User: An arginine on one strand of tRNA-(Guanine-N1)-methyltransferase from Rhodobacterales meets two acidic side chains of a 64-residue minibinder. How does the interface form around it?

Target: MTQFIDIGATTDIPVRGARIVRTLHGDIALFHTASGAIYAVDEYLEGKAGPLSNGIQHDEKVTDPMRNWIFDLATGEAQGADEGCVGTYEVKVEKGRVLLAVSAVLAQVAAE

Starting binder: SGYLEIDWPKPVSKKEMLRKIKEFISNLKGIEVKKVKKEKDGALLNVLYQGRPAIIRLKFPMLN

Structure prediction before any mutation:
């Protein structure tokens, strides 16, 4: 069963802006798009792209500031390139609150 | 064990920080809080998720 954690209000993330949460597996960038949607993806694609939170959003996509790769925020897939994708994380909005799937951020239980 | 750090993006007063910490804890579902350590700029929560220990750290930029 997926549990969610309330990480704050949608208004804590400016429209066309981003915020970060940090985990043992790396940072997660959360985006508040012009459409009002919230997406969560990896902050970096190691050695290739990032930090995505500093990128420029357009049409539910973000352009990486280092290499100008474009990632679809819903799927995490790079656009116009063969270099794979960033991880995506389940996030939902309820009554103005951003809820992030706990299993995605606390799921190191198998390492023990 | 897991680790999650939530950094609030805006400066807050100490009173507002304490309110947000209490609100965060009261809204947790399916996560048992075992211990809360208050810090000058936030809190460190020792929790159990699905019977396994994890740490949730709340950090706030402070107004003063």

Reply: The structures and outcomes here are computed, so they are plausible estimates rather than measurements. That arginine is target R22. The binder's first strand runs beside it, with E5 pairing backbone to backbone and both E5 and D7 forming salt bridges. Along that strand, binder Y3 rests on target L24, binder L4 on target I5, V21 and V105, and binder I6 on target I7.

User: What happens with the binder edits Y3→D + R52→K, on the first and fourth strands?

Reply: The mutant ranks about level, so the start remains the incumbent. D3 still touches target L24 and adds a backbone hydrogen bond to it. However, K52 drops the salt bridge to target E112, and binder L4 leaves target I5. The gain and losses may cancel.

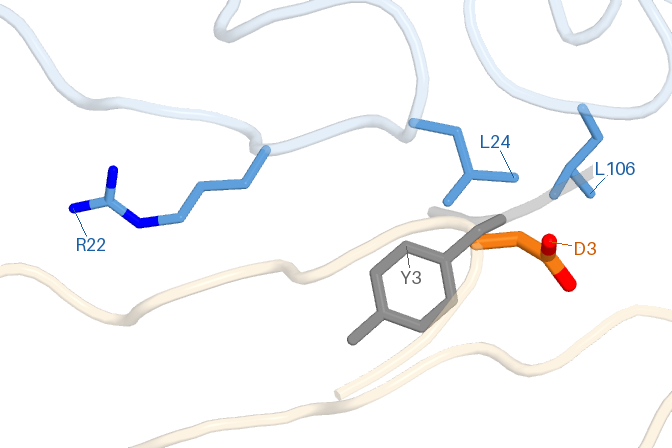
Y3→D near target R22, L24 and L106, with the old side chain gray, the new one orange and target residues blue. Dashes in these pictures mark polar contacts in a single prediction; some don't hold up in repeat predictions, and the text doesn't count them.

User: And F24→V + Y49→Q, in the helix and third strand?

Reply: This ranks lower. Binder F24 covers target I5, and binder Y49 lies against target Q3, V102 and L106. The mutant has no reliable placement, so lost aromatic packing is only a likely explanation.

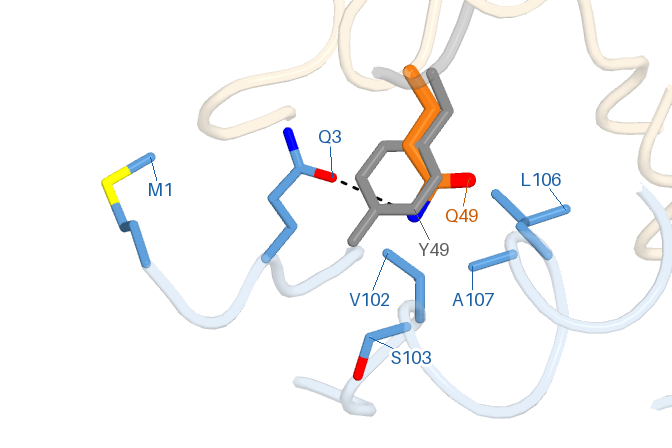
Y49→Q with target Q3, V102 and L106.

User: What about Y3→F + K10→I, the latter in the loop after the first strand?

Reply: It ranks higher and becomes the incumbent. F3 keeps the contact with target L24, while I10 settles on target P14, where lysine only grazed target T11. Binder D7 gains a backbone bond to target I20, binder W8 meets target D12, and binder E23 forms a salt bridge with target R97, although binder L4 and I31 lose some packing. A nonpolar partner plausibly suits the proline, but neither edit is tested alone.

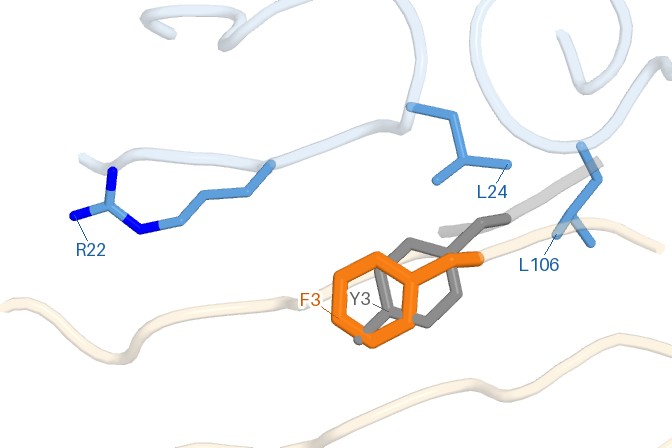
Y3→F beside target R22, L24 and L106.

User: How does E5→S + I10→W compare?

Reply: It ranks below the incumbent. S5 keeps the backbone bond to target R22 but cannot form the salt bridge. W10 spreads across target T11, D12 and P14, so either the lost charge outweighs that added contact or the large ring fits poorly.

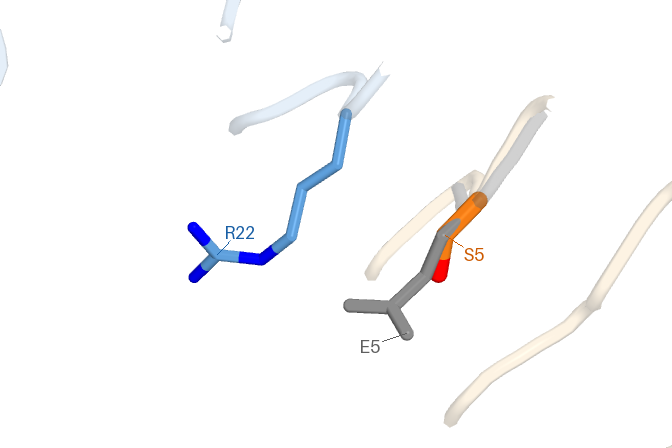
E5→S next to target R22.

User: What of G2→N + I6→L, at the N-terminus and in the first strand?

Reply: This one ranks higher, and both edits carry forward. Glycine hardly reaches the target, whereas N2 lies against target L106 and hydrogen-bonds to the backbone of target A107. L6 keeps target I7 and also reaches target V21, perhaps because leucine branches farther from its backbone. Either edit could be responsible.

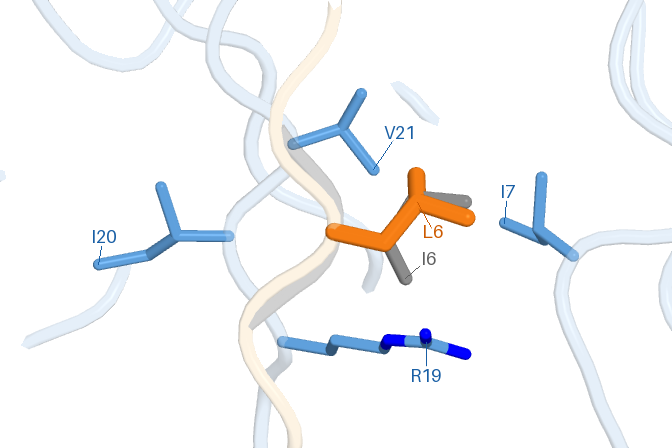
I6→L among target I7, R19, I20 and V21.

User: And S1→F + L6→Q?

Reply: The ranking falls steeply, and the binder cannot be placed with confidence. Terminal S1 only brushes target L24, while L6 sits on target I7 and V21. A polar amide on that hydrophobic patch seems the likelier problem.

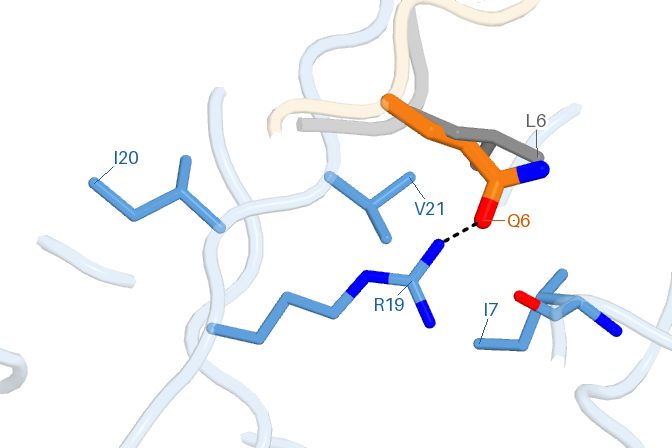
L6→Q with target I7 and V21.

User: How does F3→A + R52→E fare?

Reply: It ranks lower. Alanine only skims target L24, which the F3 ring covers. Binder position 52 has no stable target contact before or after, which points toward the missing ring, though the charge reversal could matter too.

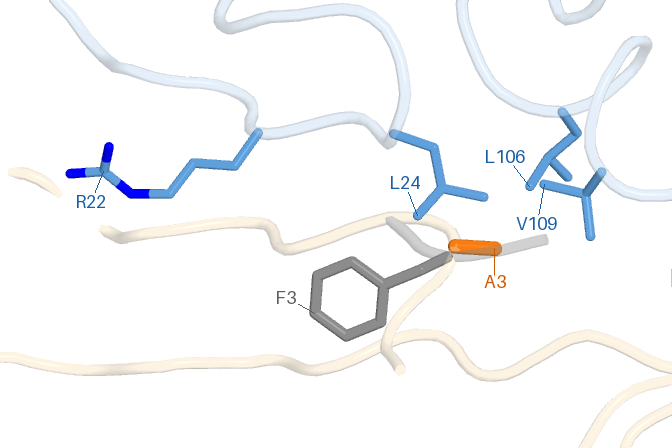
F3→A near target R22, L24 and L106.

User: What about the loop edits N2→L + G30→K?

Reply: The mutant ranks lower. L2 touches target L106, Q108 and V109 but gives up the hydrogen bond to target A107. Binder position 30 stays at the fringe of target Q3. A directed polar bond may be worth more here than broader nonpolar contact.

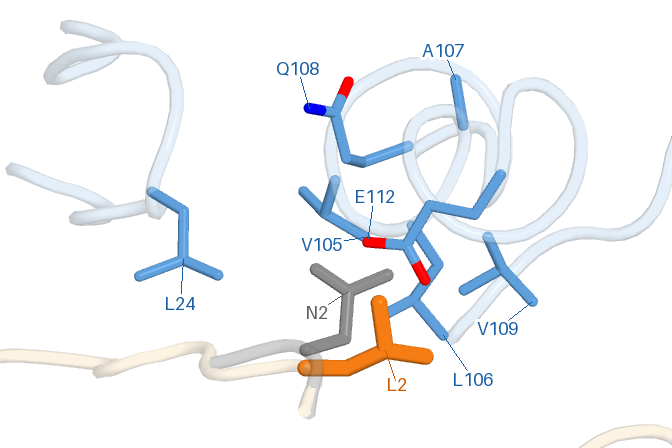
N2→L beside target L106, A107, Q108 and V109.

User: And L4→S + Y49→K?

Reply: Far lower, with no dependable pose. In the incumbent, L4 rests on target V105, while Y49 hydrogen-bonds to target Q3 and covers target V102 and L106. Both replacements bring polar groups to a largely hydrophobic face, which probably suits them badly.

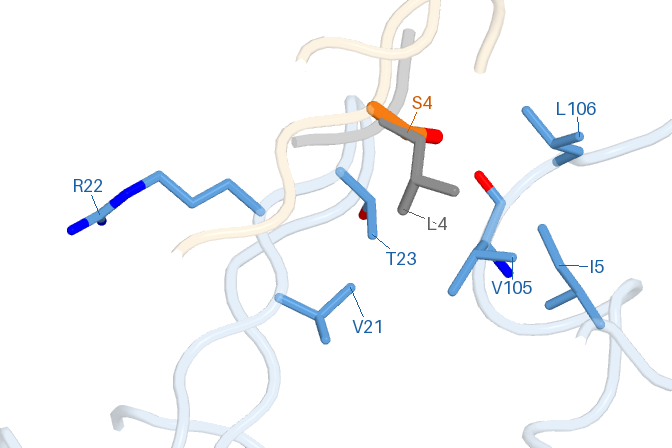
L4→S laid onto the earlier design's pose, with target I5, V21 and V105.

User: What does L4→M + I56→E do?

Reply: It also ranks much lower, and its placement is uncertain. L4 contacts target V105, while I56, on the fourth strand, scarcely reaches target I5, so the contacts explain little. Glutamate might disturb the binder's own core, but methionine cannot be cleared.

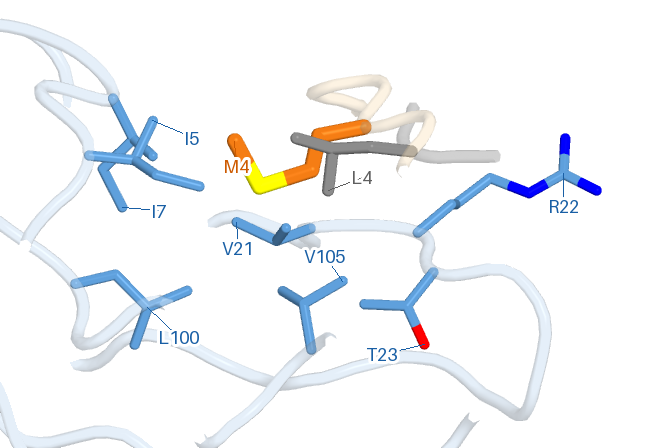
L4→M among target I5, V21 and V105.

User: How about F3→V + E5→A, both in the first strand?

Reply: The mutant ranks far below the incumbent. V3 loses most contact with target L24. A5 keeps its backbone bond to target R22 but loses the packing and salt bridge, and binder D7 no longer pairs with target I20. These side chains may help hold the strand in place.

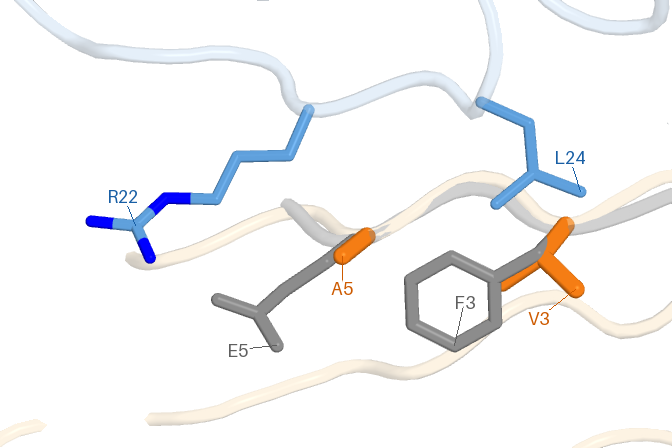
F3→V + E5→A with target R22 and L24.

User: And W8→Y + I10→K, in the following loop?

Reply: That ranks lower. Y8 stays on target D12 but lacks tryptophan's hydrogen bond to it and its contact with target R19. K10 gives up target P14. The loop seems less well seated, through either edit or both.

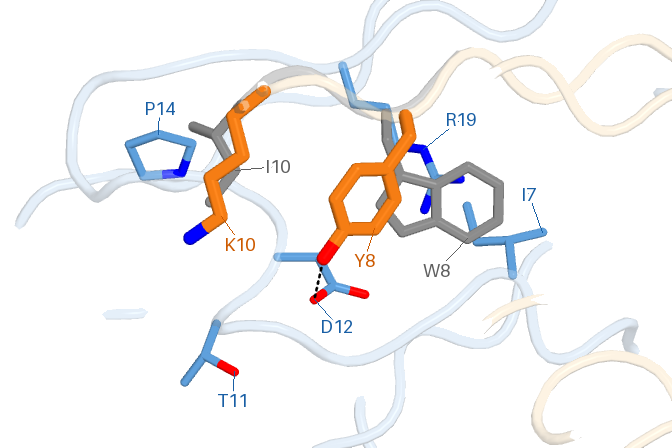
W8→Y + I10→K near target D12, P14 and R19.

User: What happens with L6→K + D7→K?

Reply: It ranks much lower and has no trustworthy pose. L6 covers target I7 and V21, while D7 hydrogen-bonds with target R19 and I20 and pairs with the charge of target R22. One lysine would presumably face a hydrophobic patch, and the other would be repelled by the arginines.

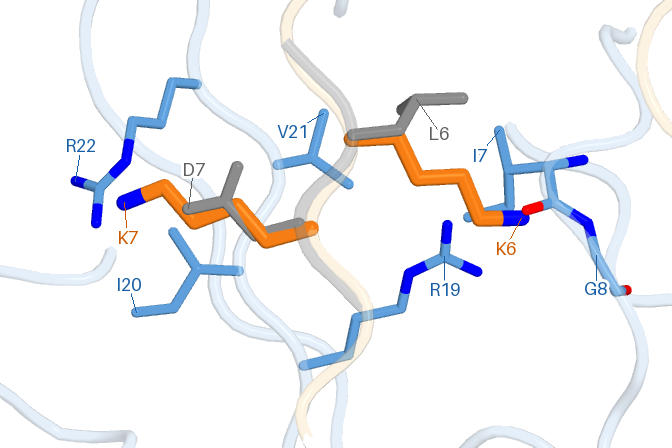
L6→K + D7→K laid onto the earlier design's pose, with target I7, R19, V21 and R22.

User: What about L4→Y + G30→S?

Reply: The ranking drops sharply. Y4 extends beyond target V105 to target T23 and L106 and hydrogen-bonds to the nearby target backbone, while S30, like glycine, only grazes target Q3. Those added contacts do not explain the result, though the ring may be too bulky for the space.

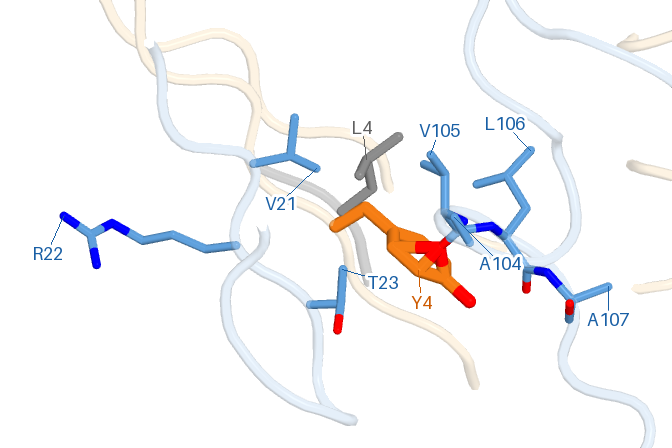
L4→Y among target T23, V105, L106 and A107.

User: And L4→A + W8→Y?

Reply: It ranks far higher and takes over as the incumbent. A4 still touches target V105, and Y8 lies on target D12 and R19 without tryptophan's hydrogen bond. Binder I10, F24 and A54 gain contacts with target D12, I7 and L106, respectively. A small side chain may let the surfaces settle closer. W8→Y also appears in a lower-ranking mutant, which hints that alanine matters more, without isolating it.

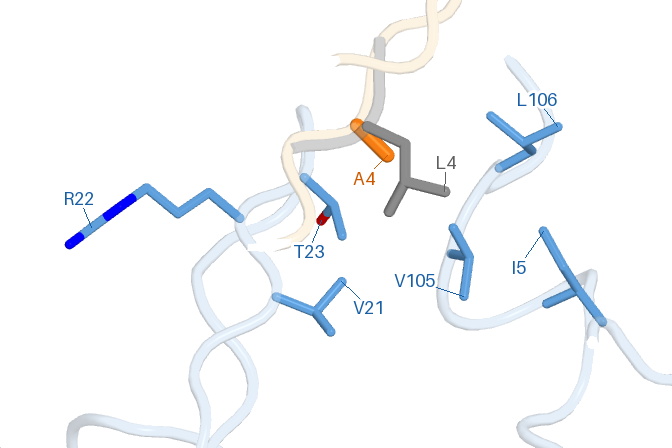
L4→A with target V21, T23, V105 and L106.

User: How does I10→S + E23→K, in the loop and helix, compare?

Reply: It ranks lower. Serine barely reaches target D12 and P14, both of which isoleucine covers. K23 still touches target R97 but replaces a salt bridge with neighboring positive charges. Both changes plausibly cost something.

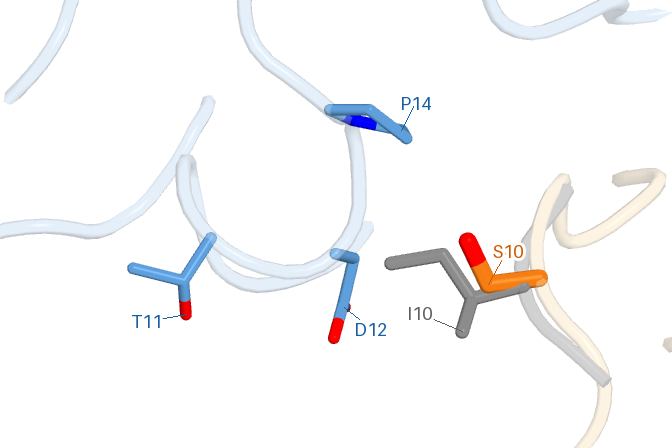
I10→S near target T11, D12 and P14.

User: What about E23→W + I31→F, in the helix and the loop after it?

Reply: This mutant ranks far lower. W23 lies on target D6 and R97 without the salt bridge, and F31 reaches beyond target I5 to target V102 and L106. Meanwhile, binder Y8 leaves target R19, and binder P9 and I10 leave target D12. The added bulk may shift the binder, compounding the lost charge pair.

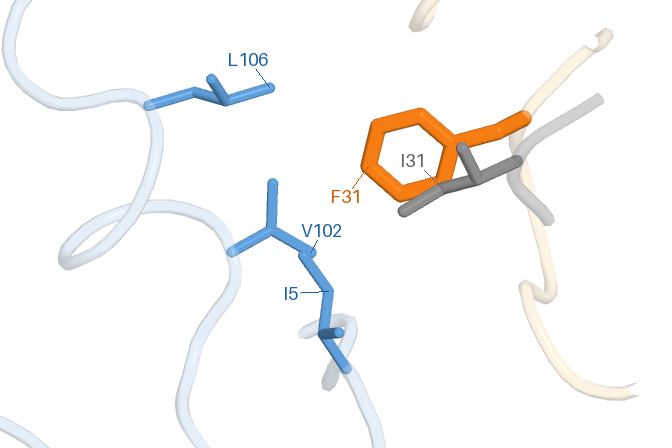
I31→F beside target I5, V102 and L106.

User: Which design ranks highest overall?

Reply: The incumbent carrying G2→N + Y3→F + L4→A + I6→L + W8→Y + K10→I, which ranks far above the start and has a confidently predicted interface.

Final binder: SNFAELDYPIPVSKKEMLRKIKEFISNLKGIEVKKVKKEKDGALLNVLYQGRPAIIRLKFPMLN

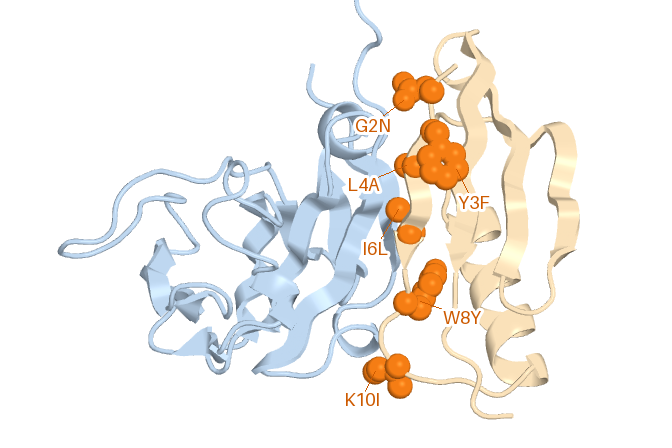
The final complex, with the target pale blue, the binder pale orange and side chains that differ from the start as orange spheres.

User: So what does this target want from a binder?

Reply: The predictions favor a strand paired with the backbone of target I20 and R22, with acidic residues at binder positions 5 and 7 meeting that arginine. Around them, they favor an aromatic ring at binder position 3 over target L24, a small alanine at position 4 against target V105, and leucine at position 6 on target I7 and V21.

At the strand's ends, the preferred design has binder N2 hydrogen-bonding to the target backbone, binder Y8 on target D12 and R19, and a medium-sized nonpolar residue at binder position 10 on target P14. Binder E23 complements target R97, while binder F24 and Y49 cover the hydrophobic surface around target I5 and V102.

Because the edits come in pairs, these individual preferences are inferences. The predictions disfavor polar residues on the hydrophobic patches, lysines facing the target's arginines, and extra bulk at binder position 4, even when it adds contacts.